# A two-helix minibinder against an HK97 gp10 family phage protein

## The starting design

The target is an HK97 gp10 family phage protein from Chromatiaceae, possibly a single domain of it. The binder is an 84-residue miniprotein with an N-terminal loop and two helices. All structures and binding outcomes described here are computed rather than measured.

Target sequence: MPPAHRLEEVFRAGPPGATGRDAEDDDATEEDGAPSDIAEALDAWIARNLAALQERAEQGCSAFEQRLAEAGRELPRSAWGRIGVRVRPQRAERATPGAFSIEWVTYRHVRTAAGVVYLSDYIRKGDGDRYPKSAFRGIARDWQRPLVEEAEQGFGAIRAAARQLAEVRTRFRAAAKRCRELGLDGNSAR

Starting binder sequence: MSSSLLFSFSFDDFSSGDDDDFARRFREHFDNFDDAYDELMESIKKLRKSNGDKREALRRVRRNYDKFLDSIREWFRDIYRNED

Predicted structure:
Amino acid sequence: MPPAHRLEEVFRAGPPGATGRDAEDDDATEEDGAPSDIAEALDAWIARNLAALQERAEQGCSAFEQRLAEAGRELPRSAWGRIGVRVRPQRAERATPGAFSIEWVTYRHVRTAAGVVYLSDYIRKGDGDRYPKSAFRGIARDWQRPLVEEAEQGFGAIRAAARQLAEVRTRFRAAAKRCRELGLDGNSAR
Amino acid sequence: MSSSLLFSFSFDDFSSGDDDDFARRFREHFDNFDDAYDELMESIKKLRKSNGDKREALRRVRRNYDKFLDSIREWFRDIYRNED
Repeated sequence: MPPAHRLEEVFRAGPPGATGRDAEDDDATEEDGAPSDIAEALDAWIARNLAALQERAEQGCSAFEQRLAEAGRELPRSAWGRIGVRVRPQRAERATPGAFSIEWVTYRHVRTAAGVVYLSDYIRKGDGDRYPKSAFRGIARDWQRPLVEEAEQGFGAIRAAARQLAEVRTRFRAAAKRCRELGLDGNSAR
Repeated sequence: MSSSLLFSFSFDDFSSGDDDDFARRFREHFDNFDDAYDELMESIKKLRKSNGDKREALRRVRRNYDKFLDSIREWFRDIYRNED
């Protein structure tokens, strides 16, 4: 494996993001304020780690469903609260590439002429990384509640990690933009 | 429960046993990055509020920006070091 200087070669050797005649490197990306080599490396690293976090979240959803099924195996359906959890990709307009959400939902049945349709409603989380325990009031039954809390503790940790990854990108871009506006370029030693 | 505490548990849970060190190093690098960012933004705020000679304030912003970029470069250097 190459020595630790490989990262410095990437940062120094990378084009400034407007090296070629092609304008696609010059569109709304990082050339206005960010060193392009750092921005490209950072985006790739964040996307890889967000994908790993999303896989962990999906595994957590599956584990929750399995544990719920096991704990409720001997219970009639009337004893079950209609609670579920799922992973959804975030919309691309404002989201960091690869961003996702972990959403608790409640289910309801709607009878139609074609049969019973199952609909899901989002449970409100609020601003933090975790759902408050009160969010599940009247939705999760007492026997389900410890399983929901255990799963949500893990999901909260995943949300916090994903938020910090996205924050690295946001802060890098903001800092680069602010410093470019002041006439400062990247790490130019004098 | 503090988000910093949950964040570190999150990475410990995702890694194999040999990657316990990964979660600790991620936390250390993120804290360093966070400190460098805050210091940079504070120096920019002081520059904009300066009533006198702005040259020293601008030099401080430059130093803090260099340190901020170095925090990211050091983080990536640590990420790509595989054989030690």

The binder lies along the target helix that runs through Ala161, Val168, Phe172, Ala175 and Cys179. Binder helix 1 presents Phe26, Phe30, Phe33 and Tyr37 to this surface, and its Asp34 forms a salt bridge with target Arg171. Helix 2 returns alongside, with binder Tyr65 and Phe68 against the same target helix and binder Trp75, Phe76 and Ile79 around target Trp45. Each step modifies the working design, the best so far, and is compared with it.

## The aromatic face and the end of helix 1

Following Phe30→Asn/Phe68→Lys/Ile79→Phe, the complex is predicted to be far less stable. In the working design, Phe30 rests on target Gln164 and Val168, Phe68 on target Phe172 and Ala175, and Ile79 on target Trp45. The variant cannot be placed reliably, so its contacts are unknown. Replacing rings with an amide and a charge probably suits this nonpolar surface poorly, although no single substitution can be blamed.

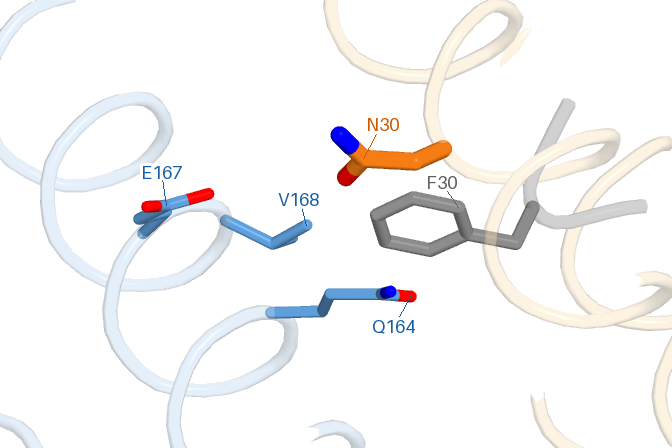
Phe30→Asn near target Gln164, Glu167 and Val168, with the old side chain gray, the new one orange and target residues blue. Dashes in these pictures mark polar contacts in a single prediction; some don't hold up in repeat predictions, and the text doesn't count them.

For Leu47→Trp, predicted binding is essentially flat. Both side chains lie against target Leu182, so the larger ring finds no new partner. The pose shifts and brings binder Phe7 onto target Trp45 and Asn49, without a net benefit. Leu47 is retained.

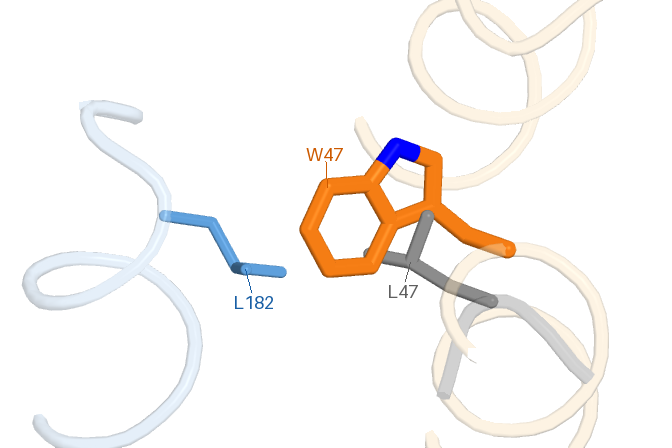
Leu47→Trp beside target Leu182.

Tyr65→Phe/Phe68→Lys/Ile79→Met is predicted to bind much worse. The original residues cover target Ala176 and Cys179, Phe172 and Ala175, and Trp45, respectively, and again no dependable pose emerges. The substitutions at 65 and 79 preserve hydrophobic character. Suspicion therefore falls on Lys68, shared with the first step, whose charge would be costly to bury, but it is never tested alone.

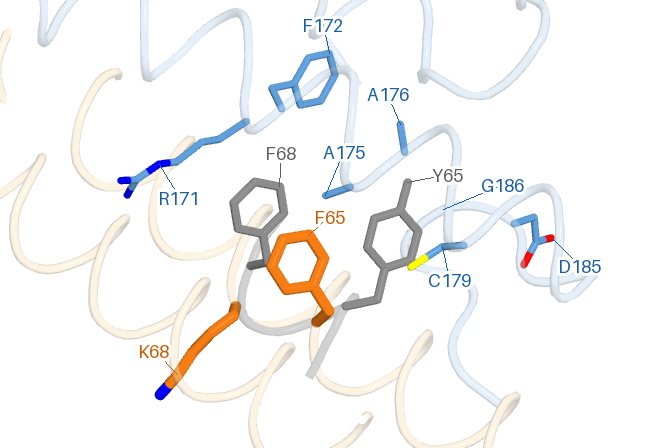
Tyr65→Phe/Phe68→Lys, laid onto the earlier pose, near target Phe172, Ala175, Ala176 and Cys179.

With Phe68→Met/Arg77→Asn/Tyr80→Ile, computed affinity is maintained. Met68 keeps the contacts with target Phe172 and Ala175, suggesting that a nonpolar chain can stand in for the ring. At 77, a salt bridge to target Glu8 becomes a hydrogen bond, while position 80 moves from target Leu7 to Ala4. The shifted pose also trades contacts elsewhere, with binder Phe26 leaving target Trp45 and gaining Ala161. The starting sequence remains the working design.

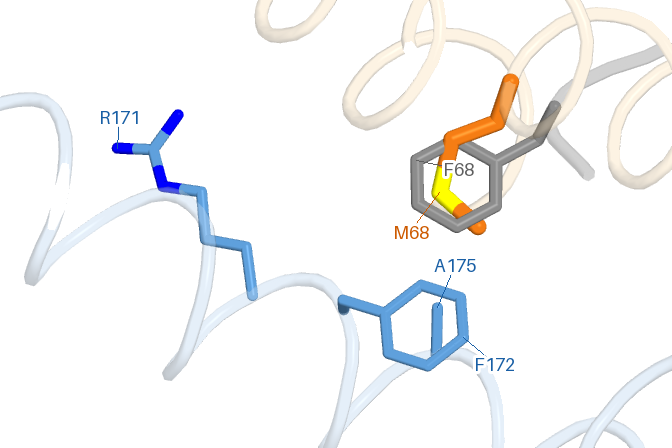
Phe68→Met near target Arg171, Phe172 and Ala175.

## The N-terminal region and the flanks of the long helix

Asp13→Met makes no real difference to predicted affinity. Asp13 only grazes target Arg56, and Met13 finds no lasting partner in the shifted pose. The acid appears to contribute little, and the methionine is not kept.

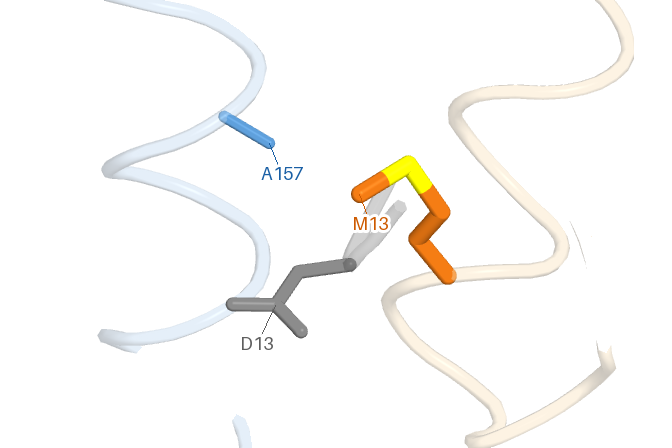
Asp13→Met near target Ala157, with the old binder laid onto the new pose.

After Ser10→Leu, the modelled complex is about equally stable. The serine, in the binder's loop, brushes target Arg56 and Ala157, whereas leucine settles against target Leu53. The pose shifts and binder Tyr65 also reaches target Gly186. The leucine pairing is chemically reasonable, but a contact made from a loop may be too loosely held to matter. Ser10 stays.

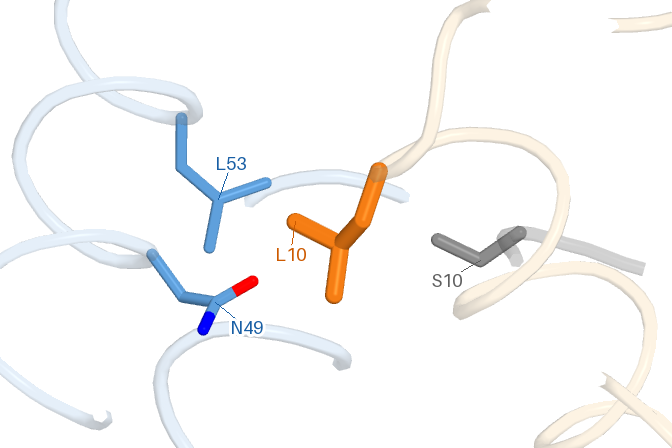
Ser10→Leu near target Asn49 and Leu53, with the old binder laid onto the new pose.

For Leu58→Pro/Tyr65→Gln/Arg77→Lys, predicted binding is down. Pro58 loses the contact with target Leu184, Gln65 keeps target Cys179 but not Ala176, and Lys77 does not sustain the salt bridge to target Glu8. As the pose shifts, binder Arg62 also leaves target Leu184, while binder Phe30 gains target Glu167. Reduced nonpolar coverage at the end of the target helix is a plausible cause, and proline may disturb binder helix 2. The set is discarded.

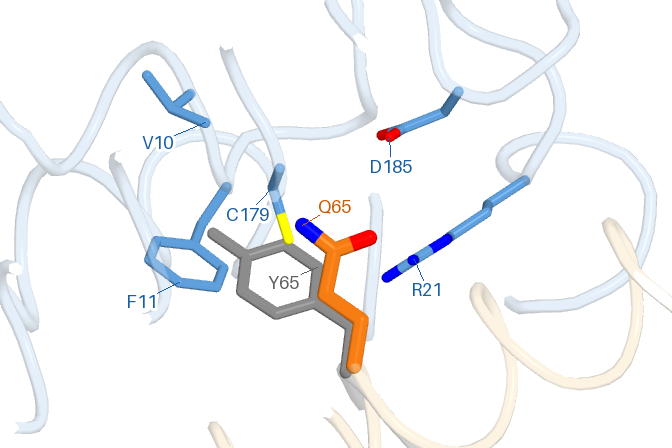
Tyr65→Gln near target Val10, Phe11, Arg21, Cys179 and Asp185, with the old binder laid onto the new pose.

Phe14→Arg is expected to leave binding about the same. The ring sits against target Arg56 and Ile158, while the arginine has no persistent contact after the pose shifts. Losing this packing costs little, so it may not be an important anchor. The arginine is not adopted.

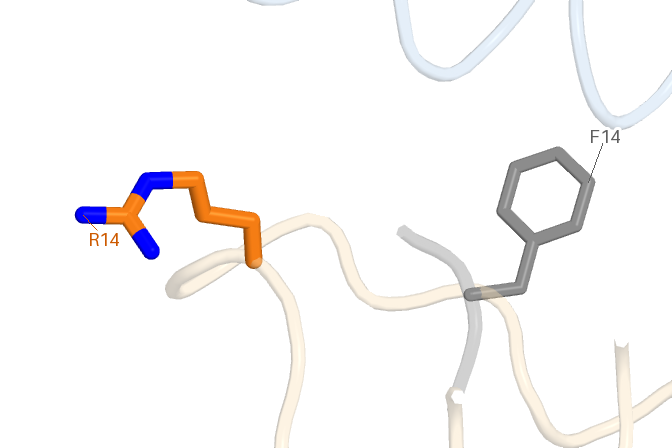
Phe14→Arg, with the old binder laid onto the new pose and no target residue close enough to be drawn.

With Phe14→Glu, predicted affinity is also maintained. The glutamate gives up the same contacts and forms no steady pairing with target Arg56, which binder Phe9 now covers in a shifted pose. Tolerance of either charge suggests that position 14 can simply turn away from the target. Phe14 remains.

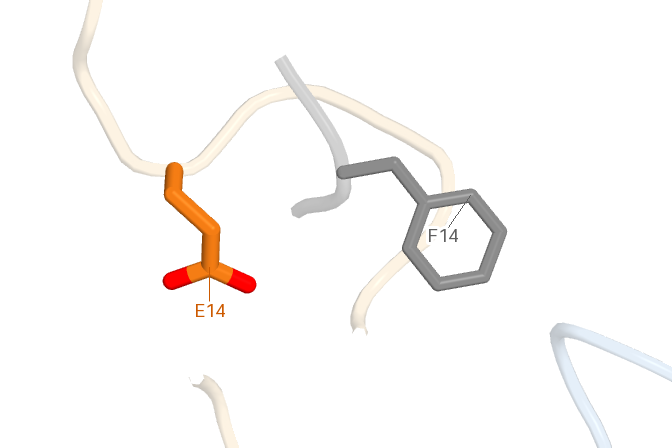
Phe14→Glu, with the old binder laid onto the new pose and no target residue within drawing range.

Asp34→Glu is expected to have no real effect on affinity. The pose shifts, and the longer acid keeps the salt bridge to target Arg171 while also lying against that residue. However, it approaches the like charge of target Glu167, which may offset the added contact. Asp34 is kept.

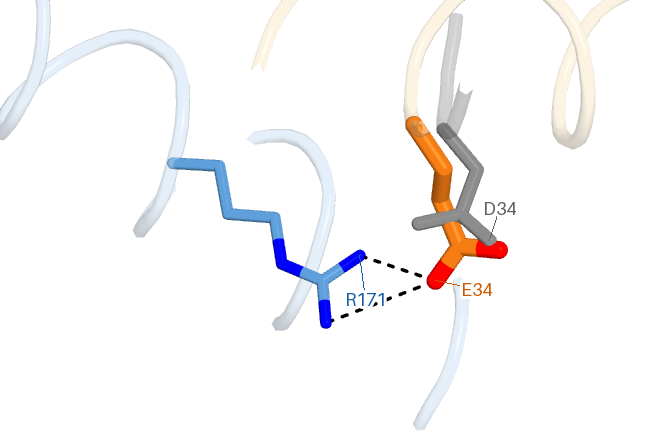
Asp34→Glu beside target Arg171.

## Around target Trp45 and along helix 2

Following Phe7→Leu/Phe26→Ile/Tyr80→Asp, the complex is predicted to be more stable. Neither residue at position 7 holds a steady contact. Ile26 gives up the packing of Phe26 on target Trp45 and Leu165, and Asp80 exchanges packing on target Leu7 for a glancing approach to His5. The pose shifts, but these contacts do not explain the gain, and no substitution can be credited individually. This variant becomes the working design.

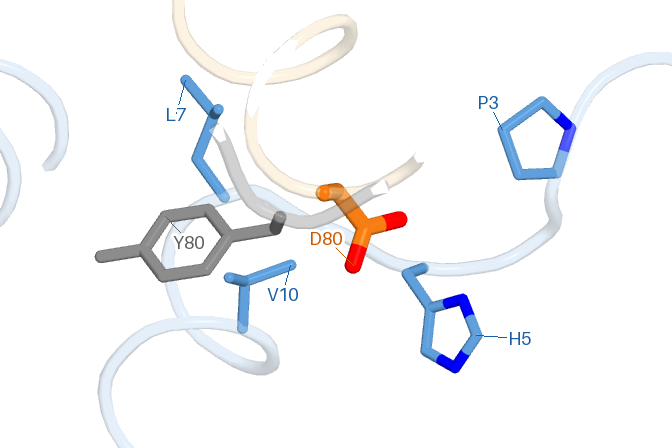
Tyr80→Asp near target Pro3, His5, Leu7 and Val10.

For Phe33→Glu/Val61→Met/Tyr65→Val, computed binding is sharply down. Beforehand, Phe33 covers target Val168 and Arg171, Val61 meets target Leu184, and Tyr65 spans target Ala176 and Cys179. The variant has no well-defined pose. Although glutamate could in principle pair with Arg171, it would put a charge beside Val168, and valine at 65 offers much less surface than tyrosine. Either could contribute, and the set is dropped.

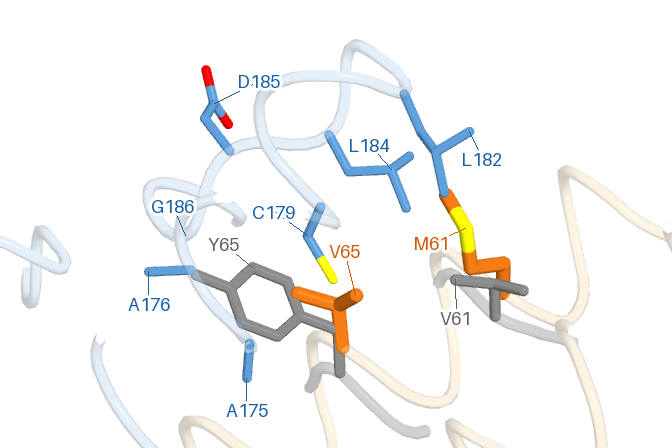
Tyr65→Val/Val61→Met, laid onto the earlier pose, near target Ala176, Cys179, Leu182 and Leu184.

Val61→Leu/Phe68→Tyr/Phe76→Ile is predicted to bind worse, and it adopts a different pose. Leu61 loses target Leu184, while Tyr68 retains target Phe172 and Ala175. Phe76 reaches target Leu7, Phe11, Ala41, Leu42 and Trp45, but Ile76 keeps only Trp45. The short, branched chain may fill this site poorly, although the other substitutions could share responsibility. None is carried forward.

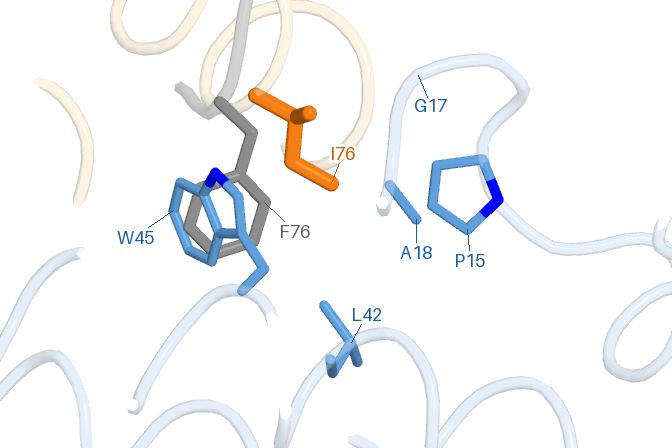
Phe76→Ile near target Leu42, Trp45 and loop residues Pro15, Gly17 and Ala18, with the old binder laid onto the new pose.

With Phe76→Met, predicted affinity improves. Methionine releases target Leu7 and Phe11 but holds Ala41, Leu42 and Trp45. The pose shifts so that binder Phe22 settles on target Asn49, Ala52 and Leu53, while binder Phe9 leaves target Ala161. A long, flexible chain may fill the site better than isoleucine while allowing a seating that the rigid ring hinders. Met76 joins the working design.

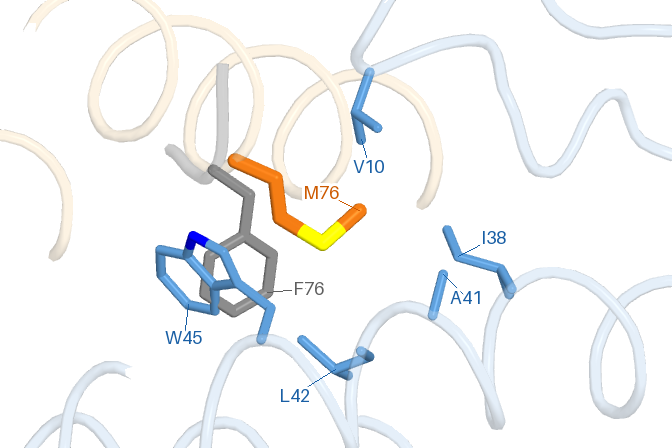
Phe76→Met among target Val10, Ile38, Ala41, Leu42 and Trp45.

## The N-terminal loop and sites on both helices

Ser3→Leu/Ile26→Phe/Asp66→Glu makes no real difference to computed binding. Positions 3 and 66 have no stable contacts before or after. Ile26 by now rests on target Ala161 and Leu165, and the restored phenylalanine does the same, so either hydrophobic residue appears acceptable. In the shifted pose, binder Phe11 gains target Glu150, but binder Phe22 loses target Asn49 and Ala52, and binder Ala23 loses target Ala157. The working design is unchanged.

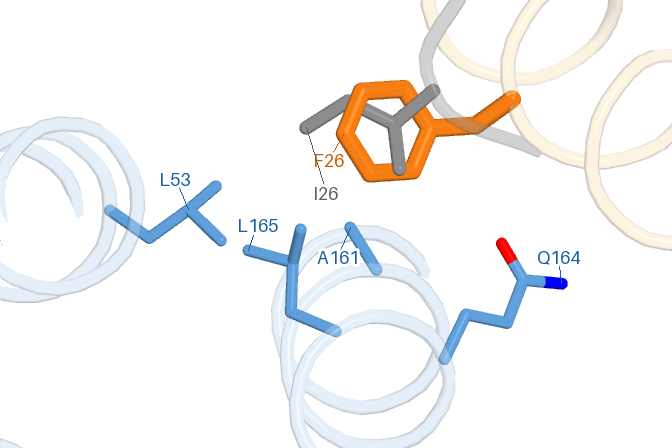
Ile26→Phe near target Leu53, Ala161, Gln164 and Leu165.

Following Asp66→Glu alone, the modelled complex is equally stable. Neither acid engages the target consistently, so the extra length presumably has nothing to act on. Asp66 stays.

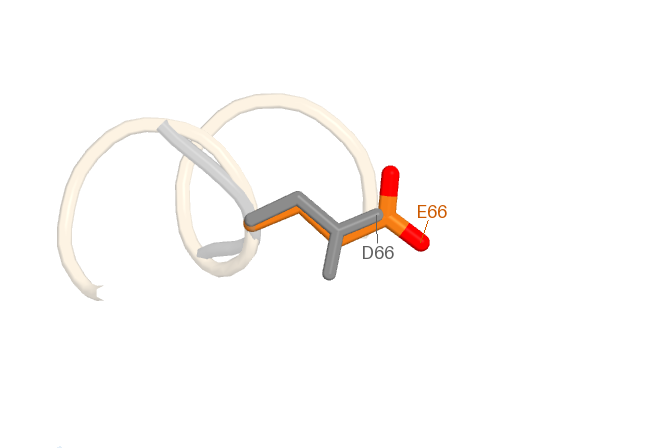
Asp66→Glu, with no target residue near enough to be drawn.

For Arg73→Lys, predicted binding is flat. The pose shifts, but both residues lie against target Ile38. The contact probably uses the aliphatic portion that the two side chains share. Arg73 is retained.

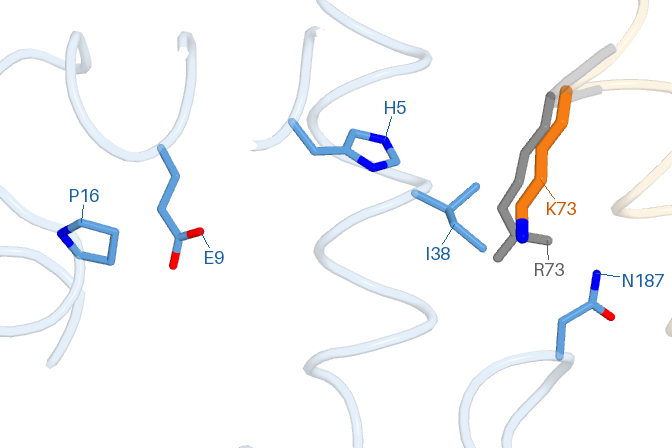
Arg73→Lys near target His5, Glu9, Pro16, Ile38 and Asn187.

Phe9→Leu is expected to bring no real change in binding. The ring only skims target Gln59, Gly60 and Ala63, and leucine makes no lasting contact. So little is lost that this loop position appears dispensable, and the substitution is not taken up.

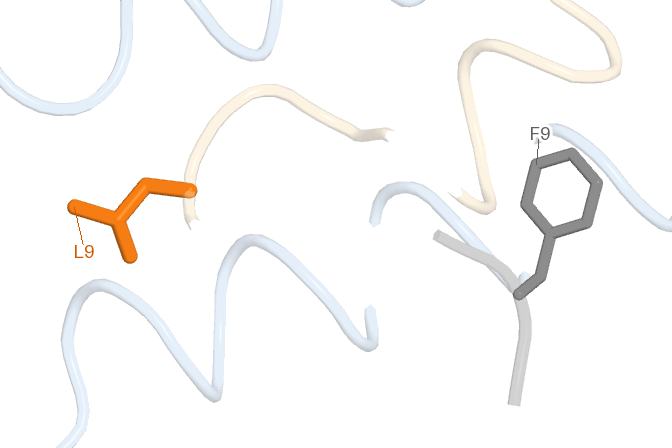
Phe9→Leu, with the old binder laid onto the new pose and no target residue close enough to appear.

## The resulting complex

The best design overall carries Phe7→Leu/Phe26→Ile/Phe76→Met/Tyr80→Asp. It is predicted to bind better than the starting design, and its interface is modelled with confidence.

Final binder sequence: MSSSLLLSFSFDDFSSGDDDDFARRIREHFDNFDDAYDELMESIKKLRKSNGDKREALRRVRRNYDKFLDSIREWMRDIDRNED

In this complex, binder Asp80 forms a hydrogen bond to target Trp45 and a salt bridge with target Arg48. Neither is seen when the aspartate is first introduced, so they may depend on the later shift in pose.

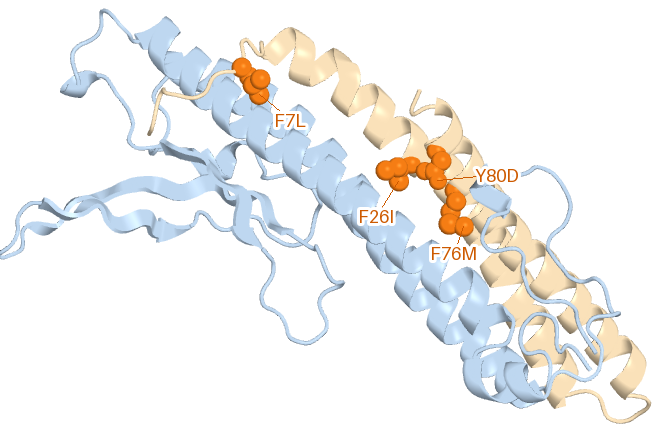
The whole final complex, with the target pale blue, the binder pale orange and side chains that differ from the start as orange spheres.

## What the target wants from a binder

The predictions favor continuous hydrophobic coverage of the target helix from Ala161 to Leu182, and of Leu184 just beyond it. Binder Phe30, Phe33, Tyr37, Tyr65 and Phe68 supply large side chains at the center, with Leu40, Met41, Ile44, Leu47 and Val61 continuing toward the end. An acid at binder position 34, either Asp or Glu, complements target Arg171.

Around target Ile38, Leu42 and Trp45, the models favor nonpolar residues at binder positions 69, 72, 75, 76 and 79. Methionine at 76 is the only substitution shown to improve predicted binding by itself. Binder Phe22 extends the packing to target Leu53, position 26 accepts Ile or Phe, and Asp80 suits target Arg48. Many of these assignments rest on modelled contacts rather than individual tests.

The predictions disfavor combinations that put polar, charged or small residues at binder positions 30, 33, 65 and 68, especially those containing Lys68. Proline at 58 and isoleucine at 76 also warrant caution, although both appear only with other substitutions. The changes tried at binder positions 9, 10, 13, 14, 47, 66 and 73 offer little predicted benefit, even where they add bulk or a new contact.